# Interface variants of a minibinder against a TetR/AcrR family regulator

The target was a TetR/AcrR family transcriptional regulator from Pseudomonadota. Its site was a mostly helical patch, where an exposed proline and tyrosine lay among charged and polar side chains.

Target sequence: MKAGTEQTGDNTDHQGRRRLTPAEREKQIVDGAIRFFAEVGFEGQTRELAKRLGITQPLLYRYFPSKDSLIERVYLEVFVKRWQPGWDVLIVDRSRSLHDRLTQFYREYTRAIFNYEWVRIFMFAGLKGVNINERYLGIVREKLLRPVCTELREMAGLPSPEVVPLTEEELELAWDLHGGMYYMGIRQWIYHLSVPDDLDGHIDRVVGTFLRGAPETLREHFPSLAPNAPSSSGAN

Starting sequence of the 71-residue, three-helix binder: MTPEEFDEIFELADRAKEIDPEYIAEVEEQFREQLDAIEDSPGGDDERRAAAERALRALREFLKRFVRENE

Structure prediction before any mutation:
């Protein structure tokens, strides 16, 4: 086996620096793109990204043949891959109170998700029409909001969604809870304002406030959930 | 494009810069402007990928000729 000499030649780039493996280079580019798009948004040119990374645009194109392909990878790394598998199990684990489940979920979610890069990239995507917001919020709707509404119905003694399908209006209650948590991220990372020092305690209180009202709201203001309820859409 | 084709571009660019660094710097700036325009162009991702590949192949052919004619 030839000892190291030919690999030493492979270990320098065209700029004389230690040469990264293809996997290491790809990771460098992705990590740099996340920071870049968090700072300047999706109108930012890849020539500026390449400049910040100390690489040429042709080298960038070797790994990502279009700006769109780079944006897709950022979506996967920042949004899709950061969803933890245990959250799906946690939300529906009826061996625990819904209060405990949602409090643990949002404590973990806010730490993992609502950071500087995530919040800024999400905001830029919405402002510039990049298809990240709708895709990610589709995941949130299916993996979080629909299960939360299902568990609220159980708490309220109302029929499961298999009997009476969830409505969009009903889902807005869960969106409000989620939106309140997200708004703390906006205050912190977009507005540069303070958020509660004891975030874990604050999340517990927000969840508690929500659960004291939401089941009663379902019982009183969504009468179509009752098994024999008059149709709200057309009985007149 | 293959990794080997990219490696050729990088090698040729280095050799070209040794011959005429100011001229090659200008060519590289014009090429960056071309890639910027491709990124901003209308159409779909497939069209932008194809345009970028054509531009990269054209750069490679220019560099091959430049080095051949000036070394």
């Amino acid at each position: 086996m030839k000892a190291g000499t030919e690999q030493t030649g492979d270990n320098t780039d065209h700029q004389g620096r230690r040469r990264l493996t293809p996997a290491e280079r790809e990771k460098q580019i992705v990590d740099g793109a996340i920071r870049f798009f968090a700072e300047v948004g999706f109108e930012g040119q890849t020539r500026e990204l390449a400049k910040r990374l100390g690489i040429t645009q042709p080298l960038l194109y070797r790994y990502f043949p279009s700006k769109d392909s780079l944006i897709e990878r950022v979506y996967l790394e920042v949004f899709v891959k950061r969803w933890q598998p245990g959250w799906d199990v946690l939300i529906v684990d009826r061996s625990r109170s819904l209060h405990d489940r949602l409090t643990q979920f949002y404590r973990e979610y806010t730490r993992a998700i609502f950071n500087y890069e995530w919040v800024r990239i999400f905001m830029f995507a919405g402002l510039k029409g990049v298809n990240i917001n709708e895709r990610y919020l589709g995941i949130v709707r299916e993996k979080l909001l629909r299960p939360v509404c299902t568990e609220l119905r159980e708490m309220a003694g109302l029929p499961s969604p298999e009997v009476v399908p969830l409505t969009e209006e009903e889902l807005e209650l869960a969106w409000d809870l989620h939106g309140g948590m997200y708004y703390m991220g906006i205050r912190q990372w977009i507005y540069h304002l303070s958020v509660p020092d004891d975030l874990d305690g604050h999340i517990d209180r927000v969840v508690g406030t929500f659960l004291r009202g939401a089941p009663e709201t379902l019982r009183e203001h969504f009468p179509s959930l009752a098994p024999n309820a008059p149709s709200s859409s057309g009985a007149n | 494009m293959t990794p080997e084709e990219f490696d050729e571009i990088f090698e040729l660019a280095d050799r070209a810069k040794e011959i005429d660094p100011e001229y090659i710097a200008e060519v590289e700036e014009q090429f960056r402007e071309q890639l910027d325009a491709i990124e901003d162009s209308p159409g779909g991702d497939d069209e932008r990928r194809a345009a970028a590949e054509r531009a990269l192949r054209a750069l490679r052919e220019f560099l091959k000729r430049f080095v051949r004619e000036n070394e």

Target Pro58 and Tyr61 formed the centre of the site, covered by binder Phe6, Phe10, Leu35, Ala52 and Leu56. Around them, target Arg47, Arg62 and Asp68 made salt bridges with the binder. All structures and effects described here came from computation, and none was measured in an experiment. Each design was made from the best one so far, called the reference, and compared with it.

## The rim of the site

D45Y and R49N, made together in binder helix 3, reduced predicted binding. Binder Asp45 had hydrogen-bonded to target Ser66, despite lying near the like charge of target Asp68, and binder Arg49 had rested against target Pro65. The variant could not be placed reliably on the target, so its contacts were unknown, and neither swap could be blamed alone.

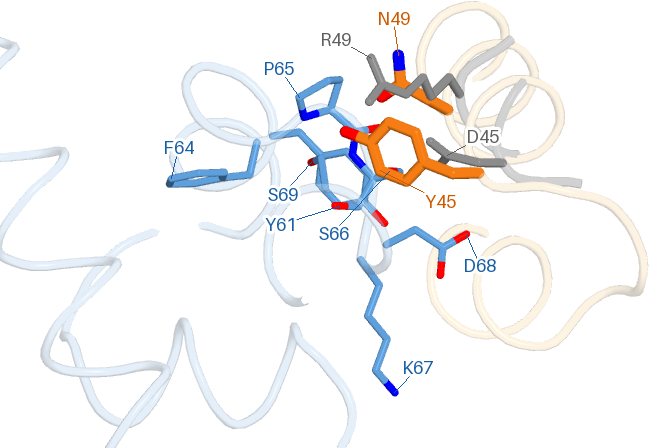
D45Y and R49N laid onto the earlier pose, with old side chains in gray, new ones in orange, and target residues including Pro65, Ser66 and Asp68 in blue. Only one of the repeated predictions is pictured each time, with dashes for its possible hydrogen bonds; the text goes by what most predictions agree on, which may be fewer bonds.

F10E, in helix 1, was predicted to be advantageous and gave a new reference. The phenylalanine had lain against target Pro58 and Leu59, whereas the glutamate hydrogen-bonded to target Thr56. Binder Ile9 and Phe31 now met target Pro58, and binder Asp36 gained a hydrogen bond to target Gln45. The design thus seemed to add polar contacts while keeping the proline covered.

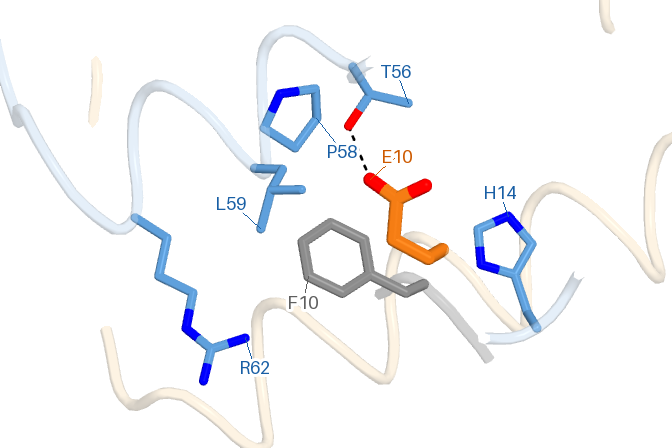
F10E beside target Thr56, Pro58 and Leu59.

Combining E39I in helix 2 with D45P in helix 3 greatly reduced predicted binding, and no dependable pose emerged. Binder Glu39 had hydrogen-bonded to target Tyr61 and to both the backbone and side chain of target Thr46. An isoleucine side chain cannot make such bonds, while proline would lose the bond to target Ser66 and might distort its helix. Either swap could have been responsible.

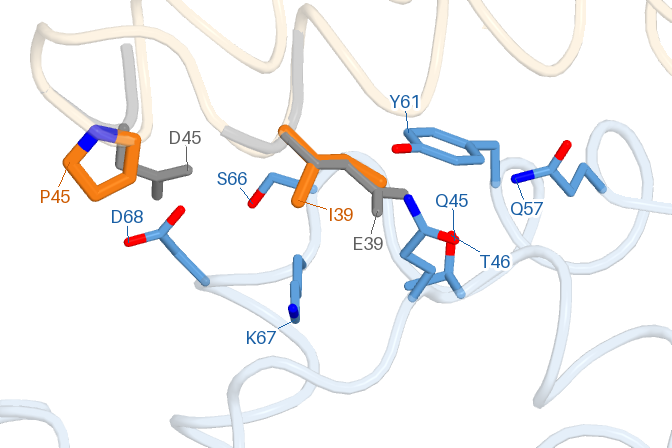
E39I and D45P laid onto the earlier pose, near target Thr46, Tyr61 and Ser66.

## Helix 2 against target Gln57 and Arg47

Predicted binding improved with L35M, which was carried forward. The leucine had sat against target Gln57 and Tyr61, and the methionine only grazed them. Elsewhere, binder Glu39 gained a salt bridge to target Lys67, while binder Asp36 lost its hydrogen bond to target Gln45. The flexible side chain may have let the helix settle differently, but its own contacts did not explain the gain.

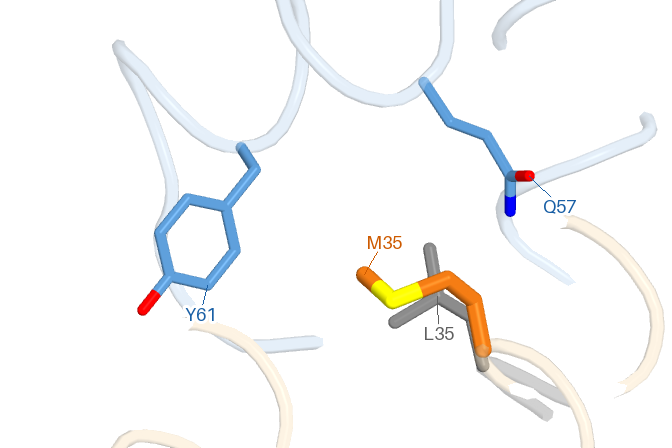
L35M next to target Gln57 and Tyr61.

R32W was predicted to be tolerated, with no clear gain, and was not kept. Binder Arg32 had touched target Arg47, bringing two positive charges close together. Tryptophan kept that contact without the charge and also reached target Gln57, as did binder Met35. Relieving the repulsion was apparently not enough to help.

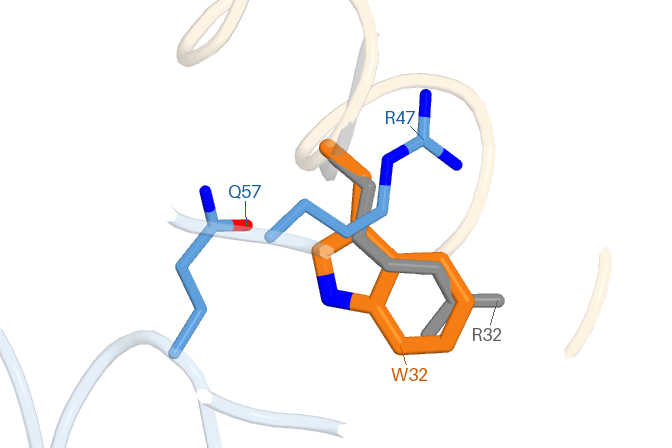
R32W alongside target Arg47 and Gln57.

## Along helix 1

The E10W swap was predicted to be severely damaging. In the reference, binder Glu10 by now only brushed target Thr56 and Leu59. The variant took a different pose, with the tryptophan against target Thr46, Tyr61 and Pro65 through Lys67, and hydrogen-bonded to the backbone of target Phe64. These contacts came at the cost of the earlier arrangement, which may have had no room for so large a ring.

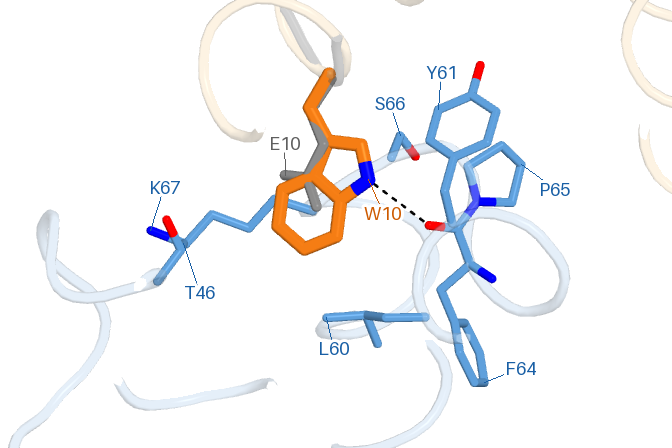
E10W with the old binder laid onto the new pose, among target Thr46, Tyr61, Phe64 and Pro65.

F6D sharply reduced predicted binding. Binder Phe6 had spanned target Pro58, Tyr61 and Arg62, and with aspartate there the binder's placement became uncertain. A short, charged side chain was probably a poor substitute for a ring on this largely nonpolar surface, even with an arginine nearby.

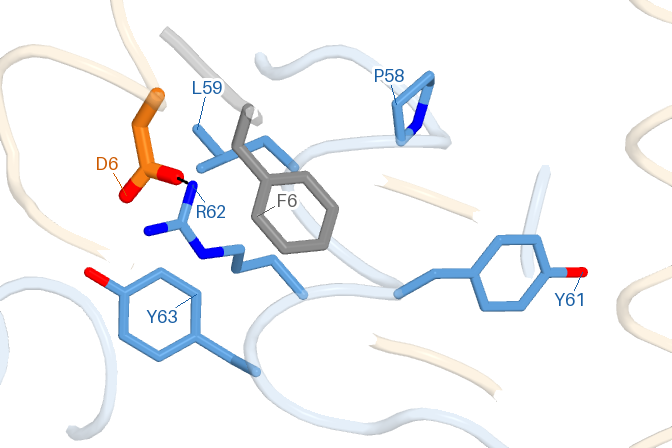
F6D near target Pro58, Tyr61 and Arg62.

With E11D, predicted binding was essentially unchanged, and the reference stood. Binder Glu11 had made only glancing contact with target His14, and the shorter aspartate had no consistent partner. Exchanging one acid for another at the edge of the site seemed to matter little.

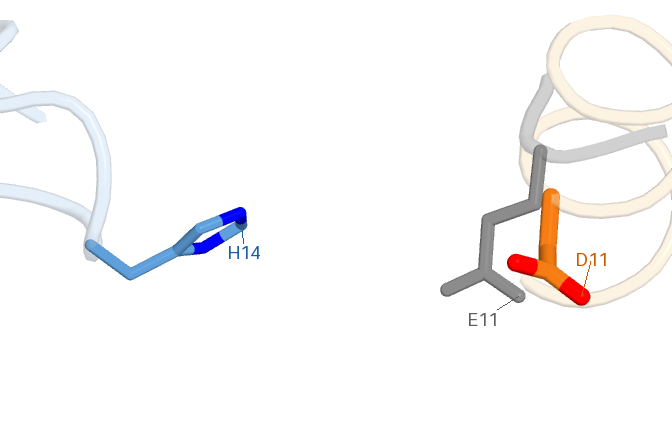
E11D shown with target His14.

E10L was predicted to be damaging. Leucine rested against target Thr56, where the glutamate had only skimmed that residue and target Leu59, so closer contact brought no benefit. With phenylalanine and tryptophan also faring worse than glutamate, binder position 10 appeared to prefer a polar or acidic side chain.

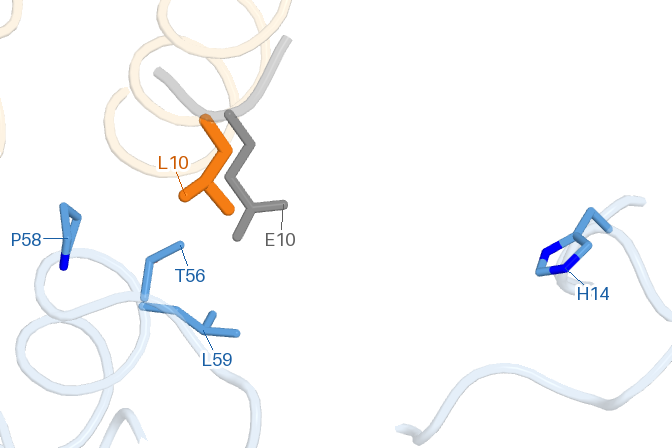
E10L amid target His14, Thr56, Pro58 and Leu59.

## Around target Pro58, Tyr61 and Arg62

In helix 3, A52F reduced predicted binding. Binder Ala52 had sat against target Tyr61. Phenylalanine kept that contact and extended to target Ser66, while binder Met35 gained contact with target Gln57. The added contacts did not account for the loss, though the ring may have been too bulky for a space that suited a methyl group.

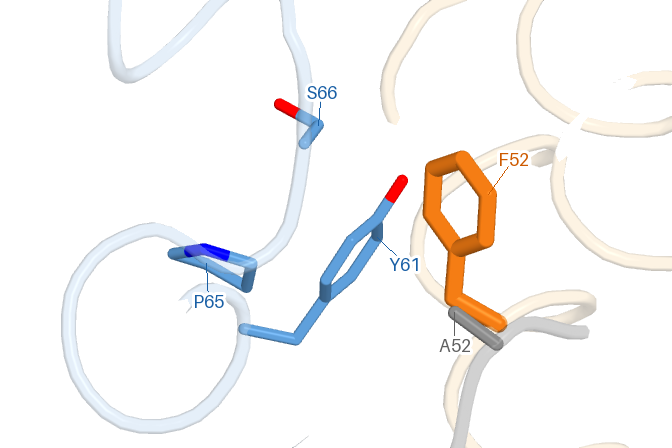
A52F beside target Tyr61, Pro65 and Ser66.

The helix 2 pair F31I and R32Y improved predicted binding, and this design became the reference. Binder Phe31 had touched target Pro58, whereas isoleucine made no lasting contact with the target. Binder Tyr32 kept the contact with target Arg47, without the arginine's like charge, and stretched across target Gln57 and Pro58. Binder Met35 also closed on target Gln57. The tyrosine plausibly helped cover the proline, but the swaps were not tested separately.

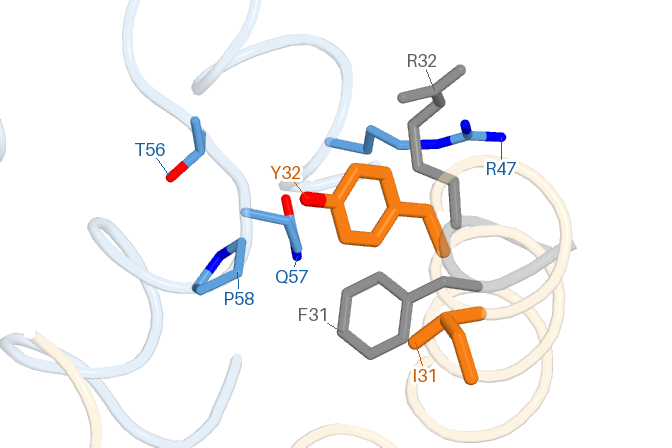
F31I and R32Y with target Arg47, Gln57 and Pro58.

Together, F6W and Y32Q were predicted to be strongly damaging. Binder Trp6 retained the phenylalanine's contacts with target Tyr61 and Arg62 and added Pro58. Binder Gln32, however, reached only target Arg47, giving up Gln57 and Pro58, and binder Ile9 also came away from the proline. The cost could have come from crowding by the larger ring, from the loss of the tyrosine, or from both.

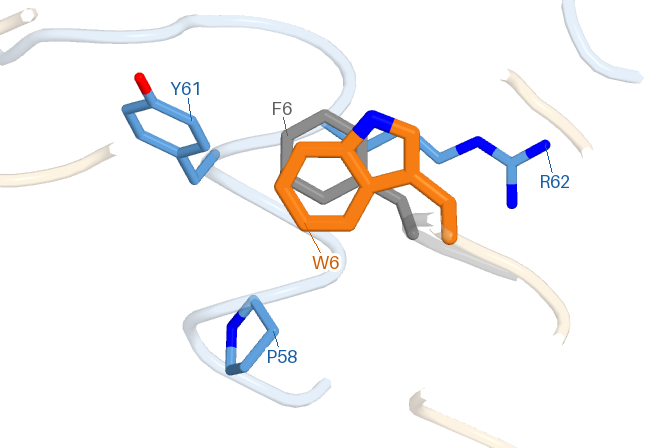
F6W against target Pro58, Tyr61 and Arg62.

P3D, near the start of helix 1, left predicted binding about the same and was not retained. The proline had scarcely reached target Arg62, while the aspartate lay against it and formed both a salt bridge and a backbone hydrogen bond. Exposed charge pairs compete with water, which may explain why this one added so little.

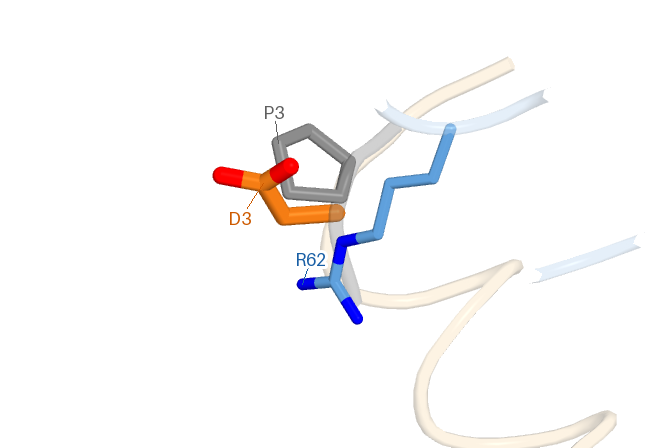
P3D next to target Arg62.

F6Y with I31F was predicted to be advantageous, and both swaps entered the reference. Binder Tyr6 lay against target Tyr61 and Arg62 as phenylalanine had, and the restored Phe31 took over contact with target Pro58 from binder Tyr32. Binder Glu39 gained a hydrogen bond to target Tyr61 and lost its salt bridge to target Lys67. An aromatic ring suits the face of a proline, but the gain could not be assigned to either swap.

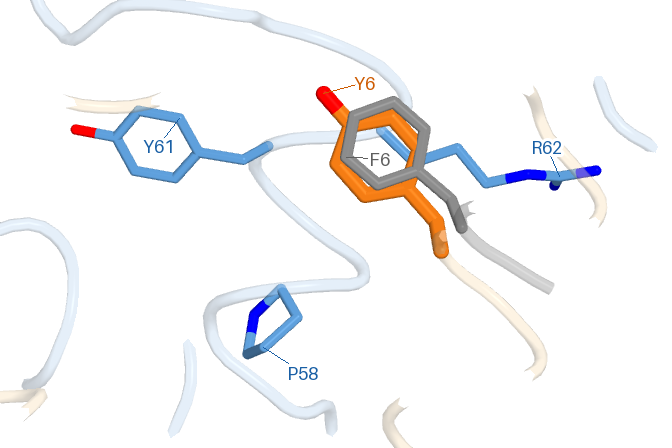
F6Y beside target Pro58, Tyr61 and Arg62.

Predicted binding was greatly reduced by Y6M with E11L, both in helix 1. Methionine still touched target Tyr61 and Arg62, while binder Leu11 lost the glutamate's faint contact with target His14. Target Tyr61 lost its contact with binder Met35 and its hydrogen bond to binder Glu39, though it gained one to the backbone of binder Arg49. Removing the ring may have loosened the centre of the interface, but a cost from the leucine could not be excluded.

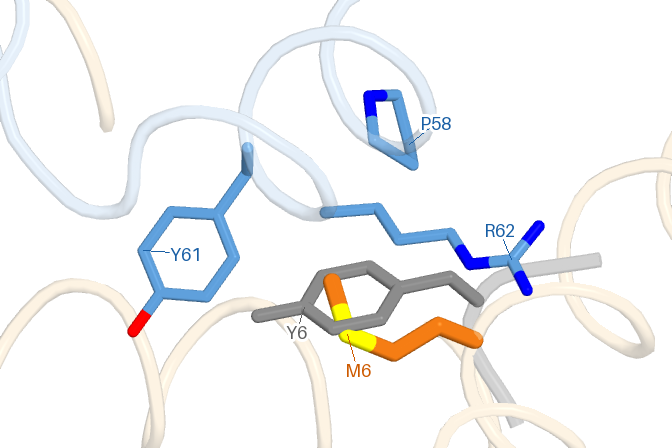
Y6M near target Pro58, Tyr61 and Arg62.

## The whole interface

The best design carried F6Y, F10E, R32Y and L35M relative to the start. Its predicted binding was greatly improved, and its interface was modelled with confidence.

Its sequence: MTPEEYDEIEELADRAKEIDPEYIAEVEEQFYEQMDAIEDSPGGDDERRAAAERALRALREFLKRFVRENE

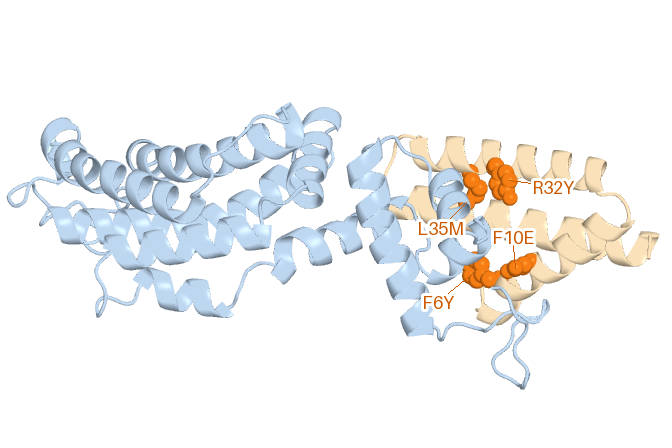
The whole final complex, with the target in pale blue, the binder in pale orange and side chains that differ from the start as orange spheres.

The predictions favored a nonpolar cover over target Pro58 and Tyr61, supplied by binder Tyr6, Ile9, Phe31, Met35, Ala52 and Leu56. The better designs had phenylalanine or tyrosine at binder position 6, methionine at 35 and a small residue at 52. They also had tyrosine at 32, facing target Arg47 and Gln57, although its contribution was never isolated.

Around that centre, the predictions favored a polar rim, with binder Glu10 beside target Thr56 and binder Glu39 hydrogen-bonded to target Thr46 and Tyr61. In the best model, binder Asp45 bonded to target Ser66, binder acids paired with target Arg47 and Arg62, and binder Arg48 paired with target Asp68, though none of these pairings was tested alone. The predictions argued against hydrophobic residues at binder position 10, aspartate at 6, a bulky ring at 52, and replacing Asp45 together with Glu39 or Arg49.